The target is chemotaxis protein CheW from a Gammaproteobacteria bacterium.

Target sequence: MTERVTEIYSLLVPLVDARLIIPRGCVAEVIGFQAPSEMTGAPPWYIGTVPWNGKAVPLVSFEGACGQMIPPASGRSRIVILHCLGTRIEGGNFAIVSQGFPQLVRVSSDVLRPDNSRVFEERAPVICQVRMVNETPLVPDLERLEEMIADETTITG

Starting binder sequence: EPFYERFFKDGDFDHEAFENADLTVEELEELLDYVDDNGFDYYDKNYPVAIARIWARFFRKKKRR

Modelled complex:
């Protein structure tokens, strides 16, 4: 019997010079960009908060969290609301800025092969780059990103 | 029976059992497939966290091979 190929509904989240790949279930909602309420003393990648579902949700730049240039908002920008994996962020959600609407894809685990050609900073919220047929998206370390956000809230508060 | 049954308690994913287990890449792939196929309707609001944790460990292990 041919072994079953694992296929997982995933989202390709567009950034300026990269795309993230995450499980569909990690995303609570994609909403239009709106100017966040700024947070005093936060690093630039921690852009601020946005109202969602009756609460203030932390909004961050993934590129900025990786130590890269933070893209300016544009008409293509979206806010991708994510579910927290831990409990340190009040309300259980945080968000990232994307440069377009995420694309739903079904991907085989056999196709998502780690690509070790790029080296990421030790603290960057990236697990690895993976090779798909026509692109090399990043697998974000969402747990690390969540901890980075929580640490800044504690320090600045 | 399937090895992944030990990671479910009363129909819910047992995060503590998962965190304490040393699974191979192949076992993580099988577990991920099972949770993805069955978890959305079965594991209440535990599903997004389970999928994300299995997904992350799978890639952390796979990149080392």
């Amino acid at each position: 019997m041919t072994e079953r190929v694992t296929e997982i509904y995933s989202l390709l989240v567009p950034l300026v010079d990269a795309r993230l790949i995450i499980p569909r279930g990690c995303v609570a909602e994609v909403i239009g960009f709106q100017a966040p309420s700024e947070m005093t003393g936060a690093p630039p990648w921690y852009i601020g908060t946005v109202p969602w579902n009756g609460k203030a949700v932390p909004l961050v730049s993934f590129e900025g969290a990786c130590g890269q240039m933070i893209p300016p908002a544009s008409g293509r920008s979206r806010i991708v609301i994510l579910h927290c994996l831990g409990t340190r962020i009040e309300g259980g959600n945080f968000a990232i800025v994307s440069q377009g609407f995420p694309q739903l894809v079904r991907v085989s685990s056999d196709v998502l092969r780690p690509d070790n050609s790029r080296v990421f900073e030790e603290r960057a919220p990236v697990i690895c780059q993976v090779r798909m047929v026509n692109e090399t998206p990043l697998v974000p370390d969402l747990e690390r990103l969540e901890e980075m956000i929580a640490d800044e809230t504690t320090i600045t508060g | 029976e399937p090895f992944y049954e030990r990671f479910f308690k009363d129909g819910d994913f047992d995060h503590e059992a998962f965190e304490n287990a040393d699974l191979t890449v192949e076992e993580l792939e099988e577990l991920l497939d099972y949770v993805d196929d069955n978890g959305f309707d079965y594991y209440d609001k535990n599903y997004p966290v389970a999928i994300a944790r299995i997904w992350a460990r799978f890639f952390r292990k796979k990149k080392r091979r």

Every structure and outcome described here is a computed prediction, and none has been measured.

Per the model, binding after E29L, D36H and R53M moves downward relative to the starting binder, which remains the parent sequence. Leu29 still touches the target's Ser109 but cannot keep glutamate's hydrogen bond, and Met53 gives up arginine's bond to the backbone of target Leu85. His36 stays against target Ile8. The lost bonds may explain the decline, though neither is tested alone.

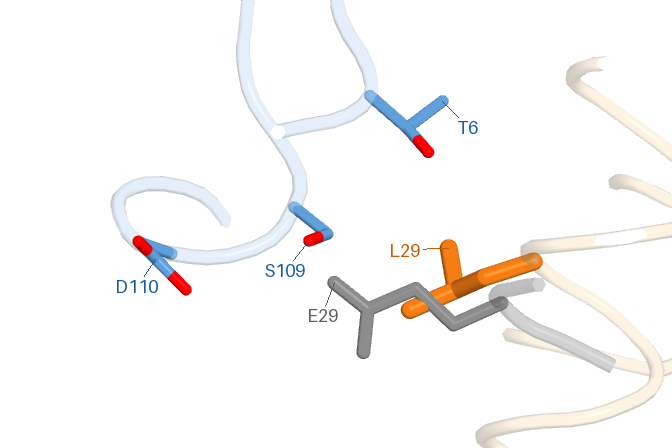
E29L near target Thr6, Ser109 and Asp110, with the old side chain gray, the new one orange and target residues blue. These views use one predicted model apiece and draw its polar contacts as dashes; a bond that most other predictions lack is treated as absent in the text.

Versus the parent sequence, the D36Q and P48N variant is probably the stronger binder, and both replacements carry forward. Gln36, in the binder's third helix, keeps the contact with target Ile8 and adds a hydrogen bond to the backbone of neighboring Glu7. Its longer amide side chain can donate a bond that aspartate cannot. In the fourth helix, position 48 trades target His83 for Gly25, which may also contribute.

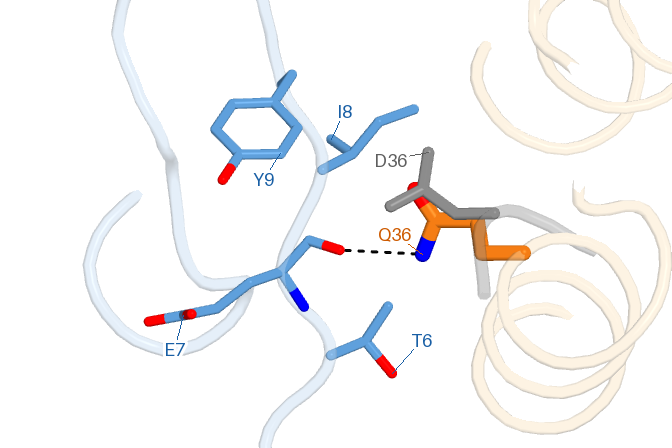
D36Q beside target Thr6, Glu7, Ile8 and Tyr9.

Against the target, the form with L32A, W55F, K63L and R65G is predicted to perform far worse than the parent sequence. Ala32 offers target Ile8 less hydrophobic surface, while Phe55 holds the target's Ile8 and Pro23 but loses Leu112. Leu63 drops the hydrogen bond to the backbone of target Ile127. Position 65 has no lasting contact either way, so the cost more likely lies among the other three.

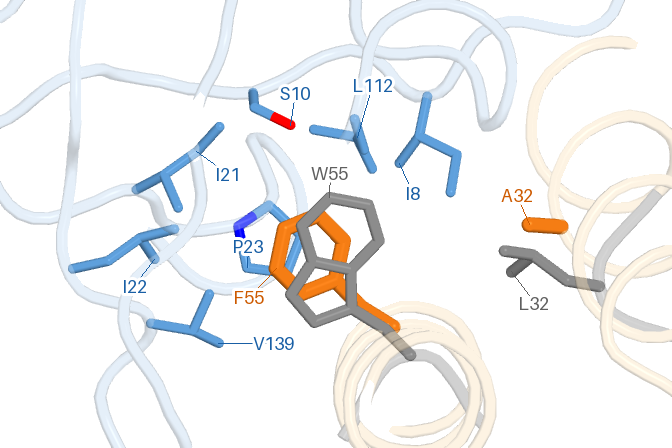
W55F and L32A with target residues including Ile8, Pro23 and Leu112.

Computed binding after E29L, L32Q, V49F and R60L falls far below that of the parent sequence. The model cannot place this binder reliably, so its new contacts are unknown. The replacements put a polar group where Leu32 met target Ile8, add bulk where Val49 met target Leu85, and remove the charge that paired Arg60 with target Asp141 and Glu143. Any of these could hurt.

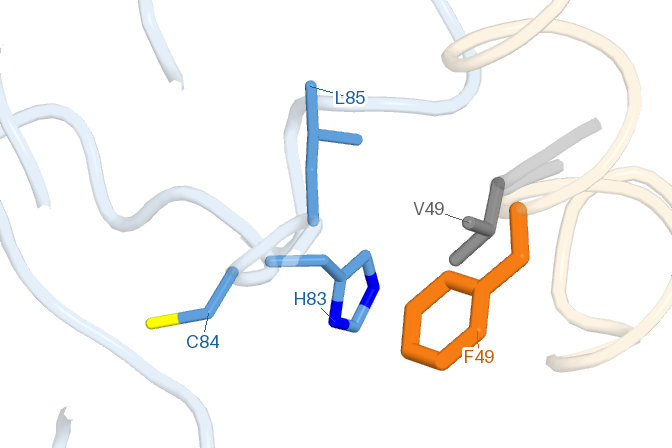
V49F near target His83, Cys84 and Leu85.

Versus the parent sequence, the A56K, K62W, K63L and R65D variant is probably the weaker binder. Lys56 forms salt bridges with target Asp141 and Glu143, but the binder's Arg60 loses Glu143 and Ile127, suggesting competition for the same partners. Trp62 spreads over the target's Leu112 to Pro114 and Val130 while surrendering lysine's backbone hydrogen bonds. Leu63 again lacks the bond to target Ile127.

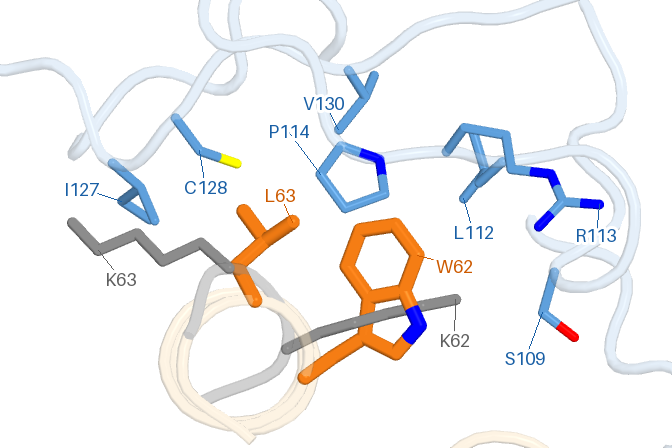
K62W and K63L with target residues including Leu112, Pro114, Ile127 and Cys128.

The form with E29L, R53K, W55F and K62L is predicted to outperform the parent sequence and takes its place. Phe55 nestles among the target's Ile8, Ile21, Ile22 and Pro23, a hydrophobic patch suited to an aromatic ring. Leu29 lies against target Thr6 and Ser109, bonding to Thr6 through its own backbone, and binder Leu62 and Phe58 both meet target Leu112. Lys53 only grazes the target. Better nonpolar packing plausibly outweighs the polar bonds lost, and the earlier setbacks involving E29L or W55F may owe more to the accompanying replacements.

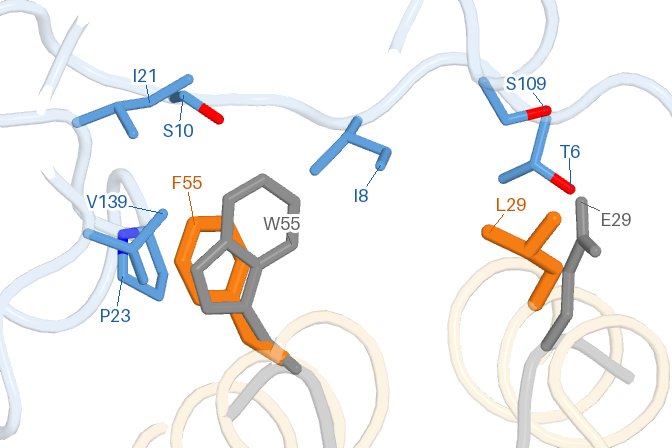
W55F and E29L with target residues including Thr6, Ile8, Ile21, Pro23 and Ser109.

Per the model, binding after D33A, K45G, K53R and F59H moves neither up nor down, so the parent sequence stays. Arg53 regains the backbone of target Leu85 and pairs with Glu143. Meanwhile Ala33 loses the salt bridge to target Arg4, His59 keeps most of phenylalanine's contacts but not target Val130, and Gly45 gives up only a faint touch. Gains and losses may cancel.

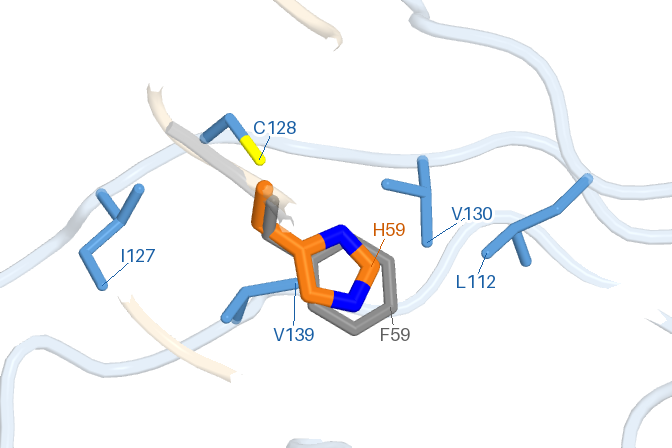
F59H among target Leu112, Ile127, Cys128, Val130 and Val139.

Versus the parent sequence, the E26Y and E30R variant is probably an equally good binder and is not kept. Position 26 makes no stable contact with either side chain. Arg30 loses glutamate's contact with target Arg4, apparently a dispensable one.

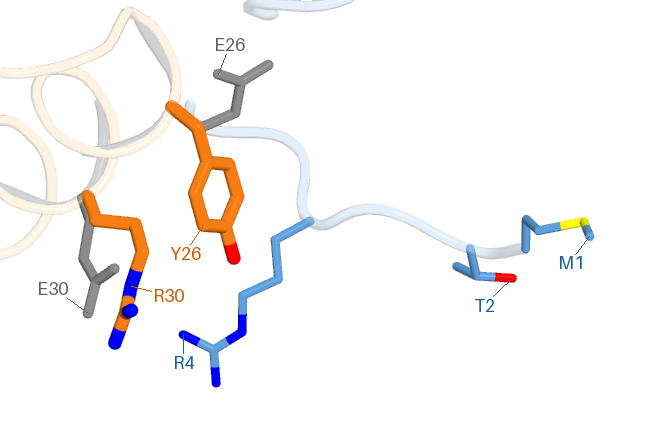
E26Y and E30R near target Met1, Thr2 and Arg4.

Against the target, the N48K, K53Y, F55I and F58L form is expected to fare far worse than the parent sequence. Ile55 retains only target Pro23, letting go of Ile8, Ile21 and Ile22, and Leu58 no longer reaches target Leu112. Lys48 stays by target Gly25, and Tyr53 adds contact with target Leu85 and Glu143. Removing two aromatic rings from the hydrophobic face is the likeliest cause.

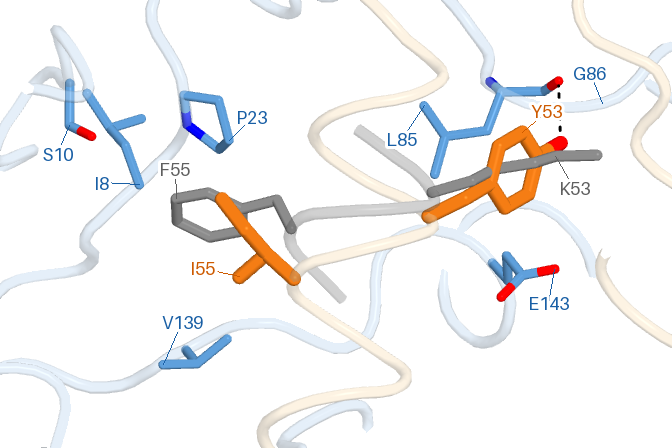
F55I and K53Y with target residues including Ile8, Pro23, Leu85 and Glu143.

Modelled binding after K45R, A52G and R64K moves upward, making this variant the parent sequence. Where Lys45 only brushed the target, the guanidinium of Arg45 hydrogen-bonds to the backbone of target Cys84 and Gly86. Gly52 has less contact with target Leu85 than alanine did but may let the helix settle closer: binder Asn48 gains His83, Ile51 gains Pro23 and Arg60 recovers Glu143. Lys64 stays clear of the target. Arg45 is an appealing explanation, but its effect is not isolated.

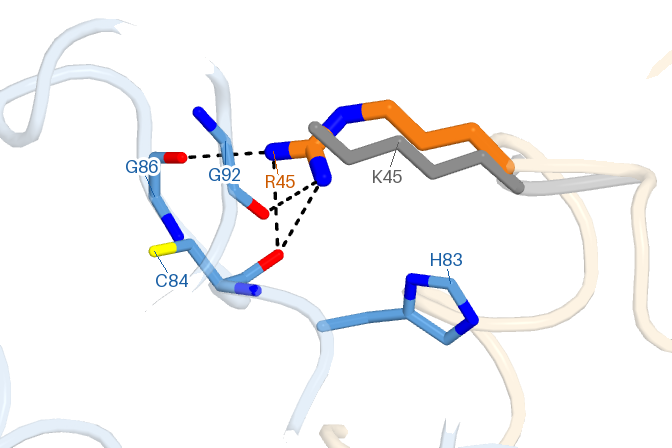
K45R beside target His83, Cys84, Gly86 and Gly92.

Versus the parent sequence, the Y42I, V49Y, K53L and F55M variant is predicted to bind more weakly. Flexible Met55 keeps the target's Ile8 and Pro23 but loses Ile21, Ile22 and Val139, again suggesting that this patch prefers a ring. Ile42 largely withdraws from target Arg24, and the binder's Leu32 slips off Ile8. Tyr49 and Leu53 both maintain contact with target Leu85.

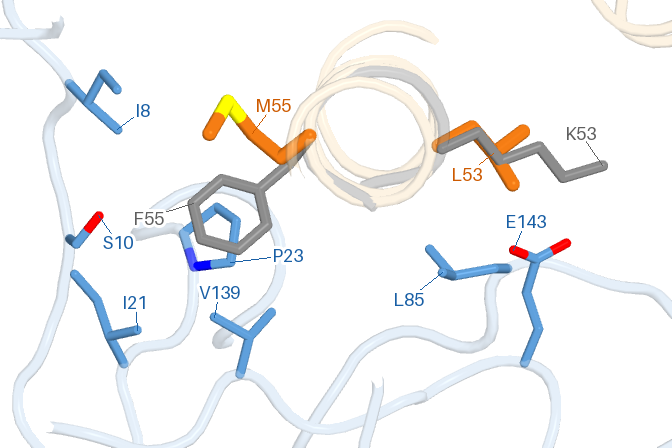
F55M and K53L with target residues including Ile8, Ile21, Pro23, Leu85 and Val139.

The D12K and V25P form is predicted to perform on a par with the parent sequence, which is retained. Neither position engages the target before or after. The binder's Phe58 loses target Leu112 at no evident cost, so that contact may be secondary.

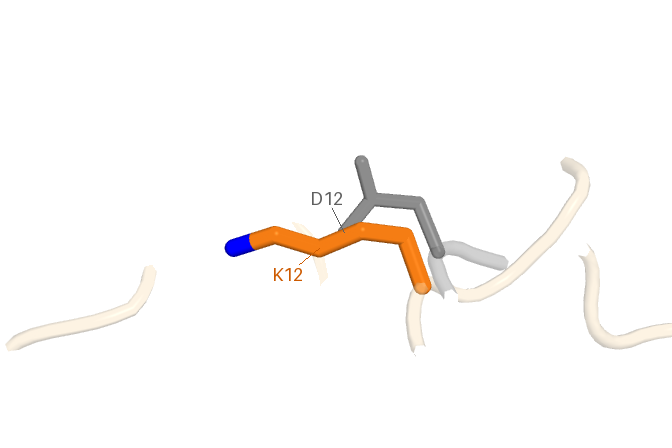
D12K, with no target residue near enough to show.

Per the model, V25P, I51M and K61E move binding neither up nor down, and they are set aside. Met51 keeps target Gly25 but loses Pro23, while positions 25 and 61 remain outside the interface. A new salt bridge from binder Lys53 to target Glu143 may help offset the lost packing.

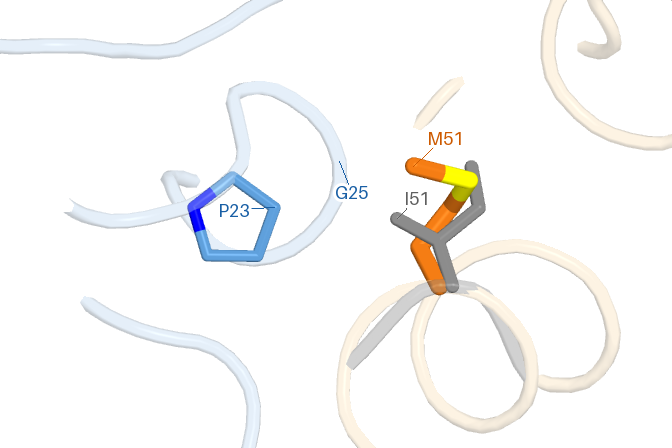
I51M beside target Pro23 and Gly25.

The A17E, N38G and R57K variant probably binds as well as the parent sequence and does not displace it. None of these positions holds a contact with the target. The binder's Lys53 again pairs with target Glu143, without a discernible benefit.

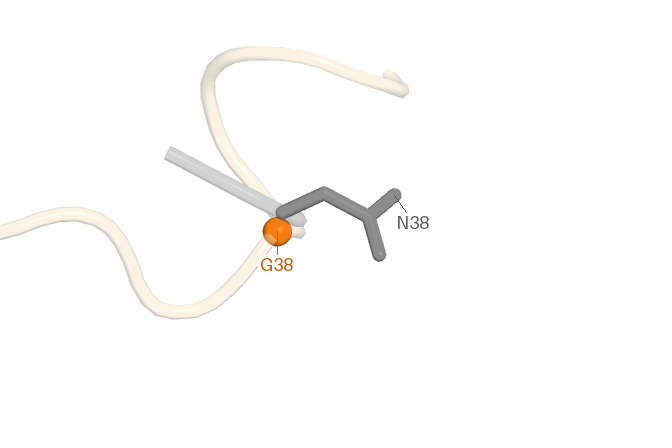
N38G, with no target residue close enough to draw.

Against the target, the N46S and I54V form is expected to match the parent sequence, which stands. Both positions belong to the fourth helix but stay out of the interface, which fits their tolerance of smaller side chains. The binder's Tyr42 loses target Arg24, while Leu29 and Glu30 gain contacts with target Thr6 and Arg4.

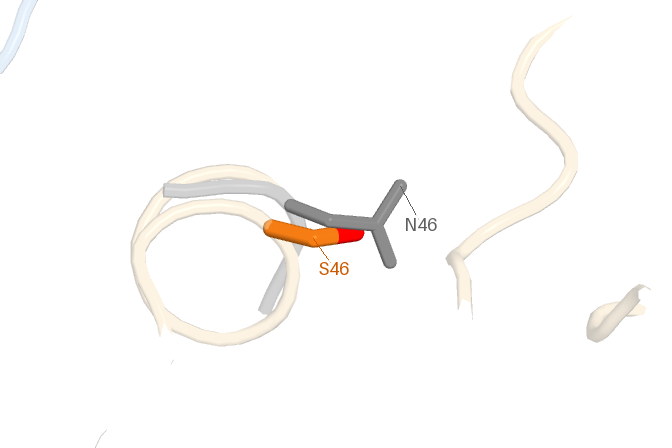
N46S, with no target residue within drawing range.

Per the model, binding after Y42W and K53D drops sharply relative to the parent sequence. Asp53 places a negative charge near target Glu143, where lysine had rested against Leu85, and Trp42 loses target Arg24. The binder shifts position, and its Gln36 loses the backbone bonds to target Glu7 and Tyr9. Charge repulsion is a plausible trigger, though Trp42 may share responsibility.

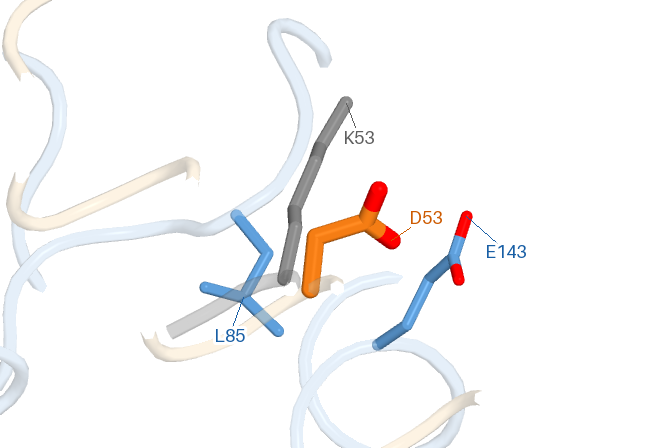
K53D near target Leu85 and Glu143.

The best design overall carries E29L, D36Q, K45R, P48N, A52G, R53K, W55F, K62L and R64K. It is predicted to bind far better than the starting binder, with a confidently modelled interface.

Final binder sequence: EPFYERFFKDGDFDHEAFENADLTVEELLELLDYVQDNGFDYYDRNYNVAIGKIFARFFRKLKKR

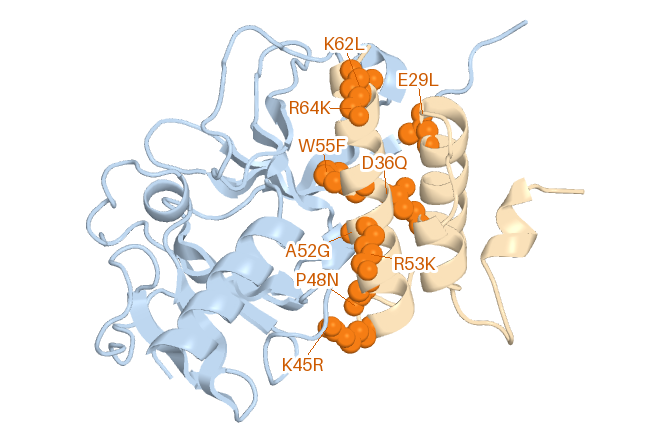
The final complex, with the target pale blue, the binder pale orange and side chains that differ from the start as orange spheres.

The predictions favor a hydrophobic center built on the binder's fourth helix. Phe55 covers the target's Ile8, Ile21, Ile22, Pro23 and Val139, and Phe59 covers Leu112, Cys128, Val130 and Val139. Binder Leu29 and Leu32 add to the cover of target Ile8, while Val49 meets Leu85 and Ile51 meets Pro23.

Around that center, they favor long polar side chains that reach the target's backbone: Gln36 to Glu7 and Tyr9, Arg45 to Cys84 and Gly86, and Lys63 to Ile127. Positive charge suits the acidic side, with binder Arg60 pairing with target Asp141 and Glu143, and lysine or arginine nearby at position 53.

Since replacements were always tested in groups, the cautions are inferences. The predictions argue against a nonaromatic residue at binder position 55, a small or polar one at 32, leucine at 60 or 63, and above all an acid at 53 facing the target's Glu143.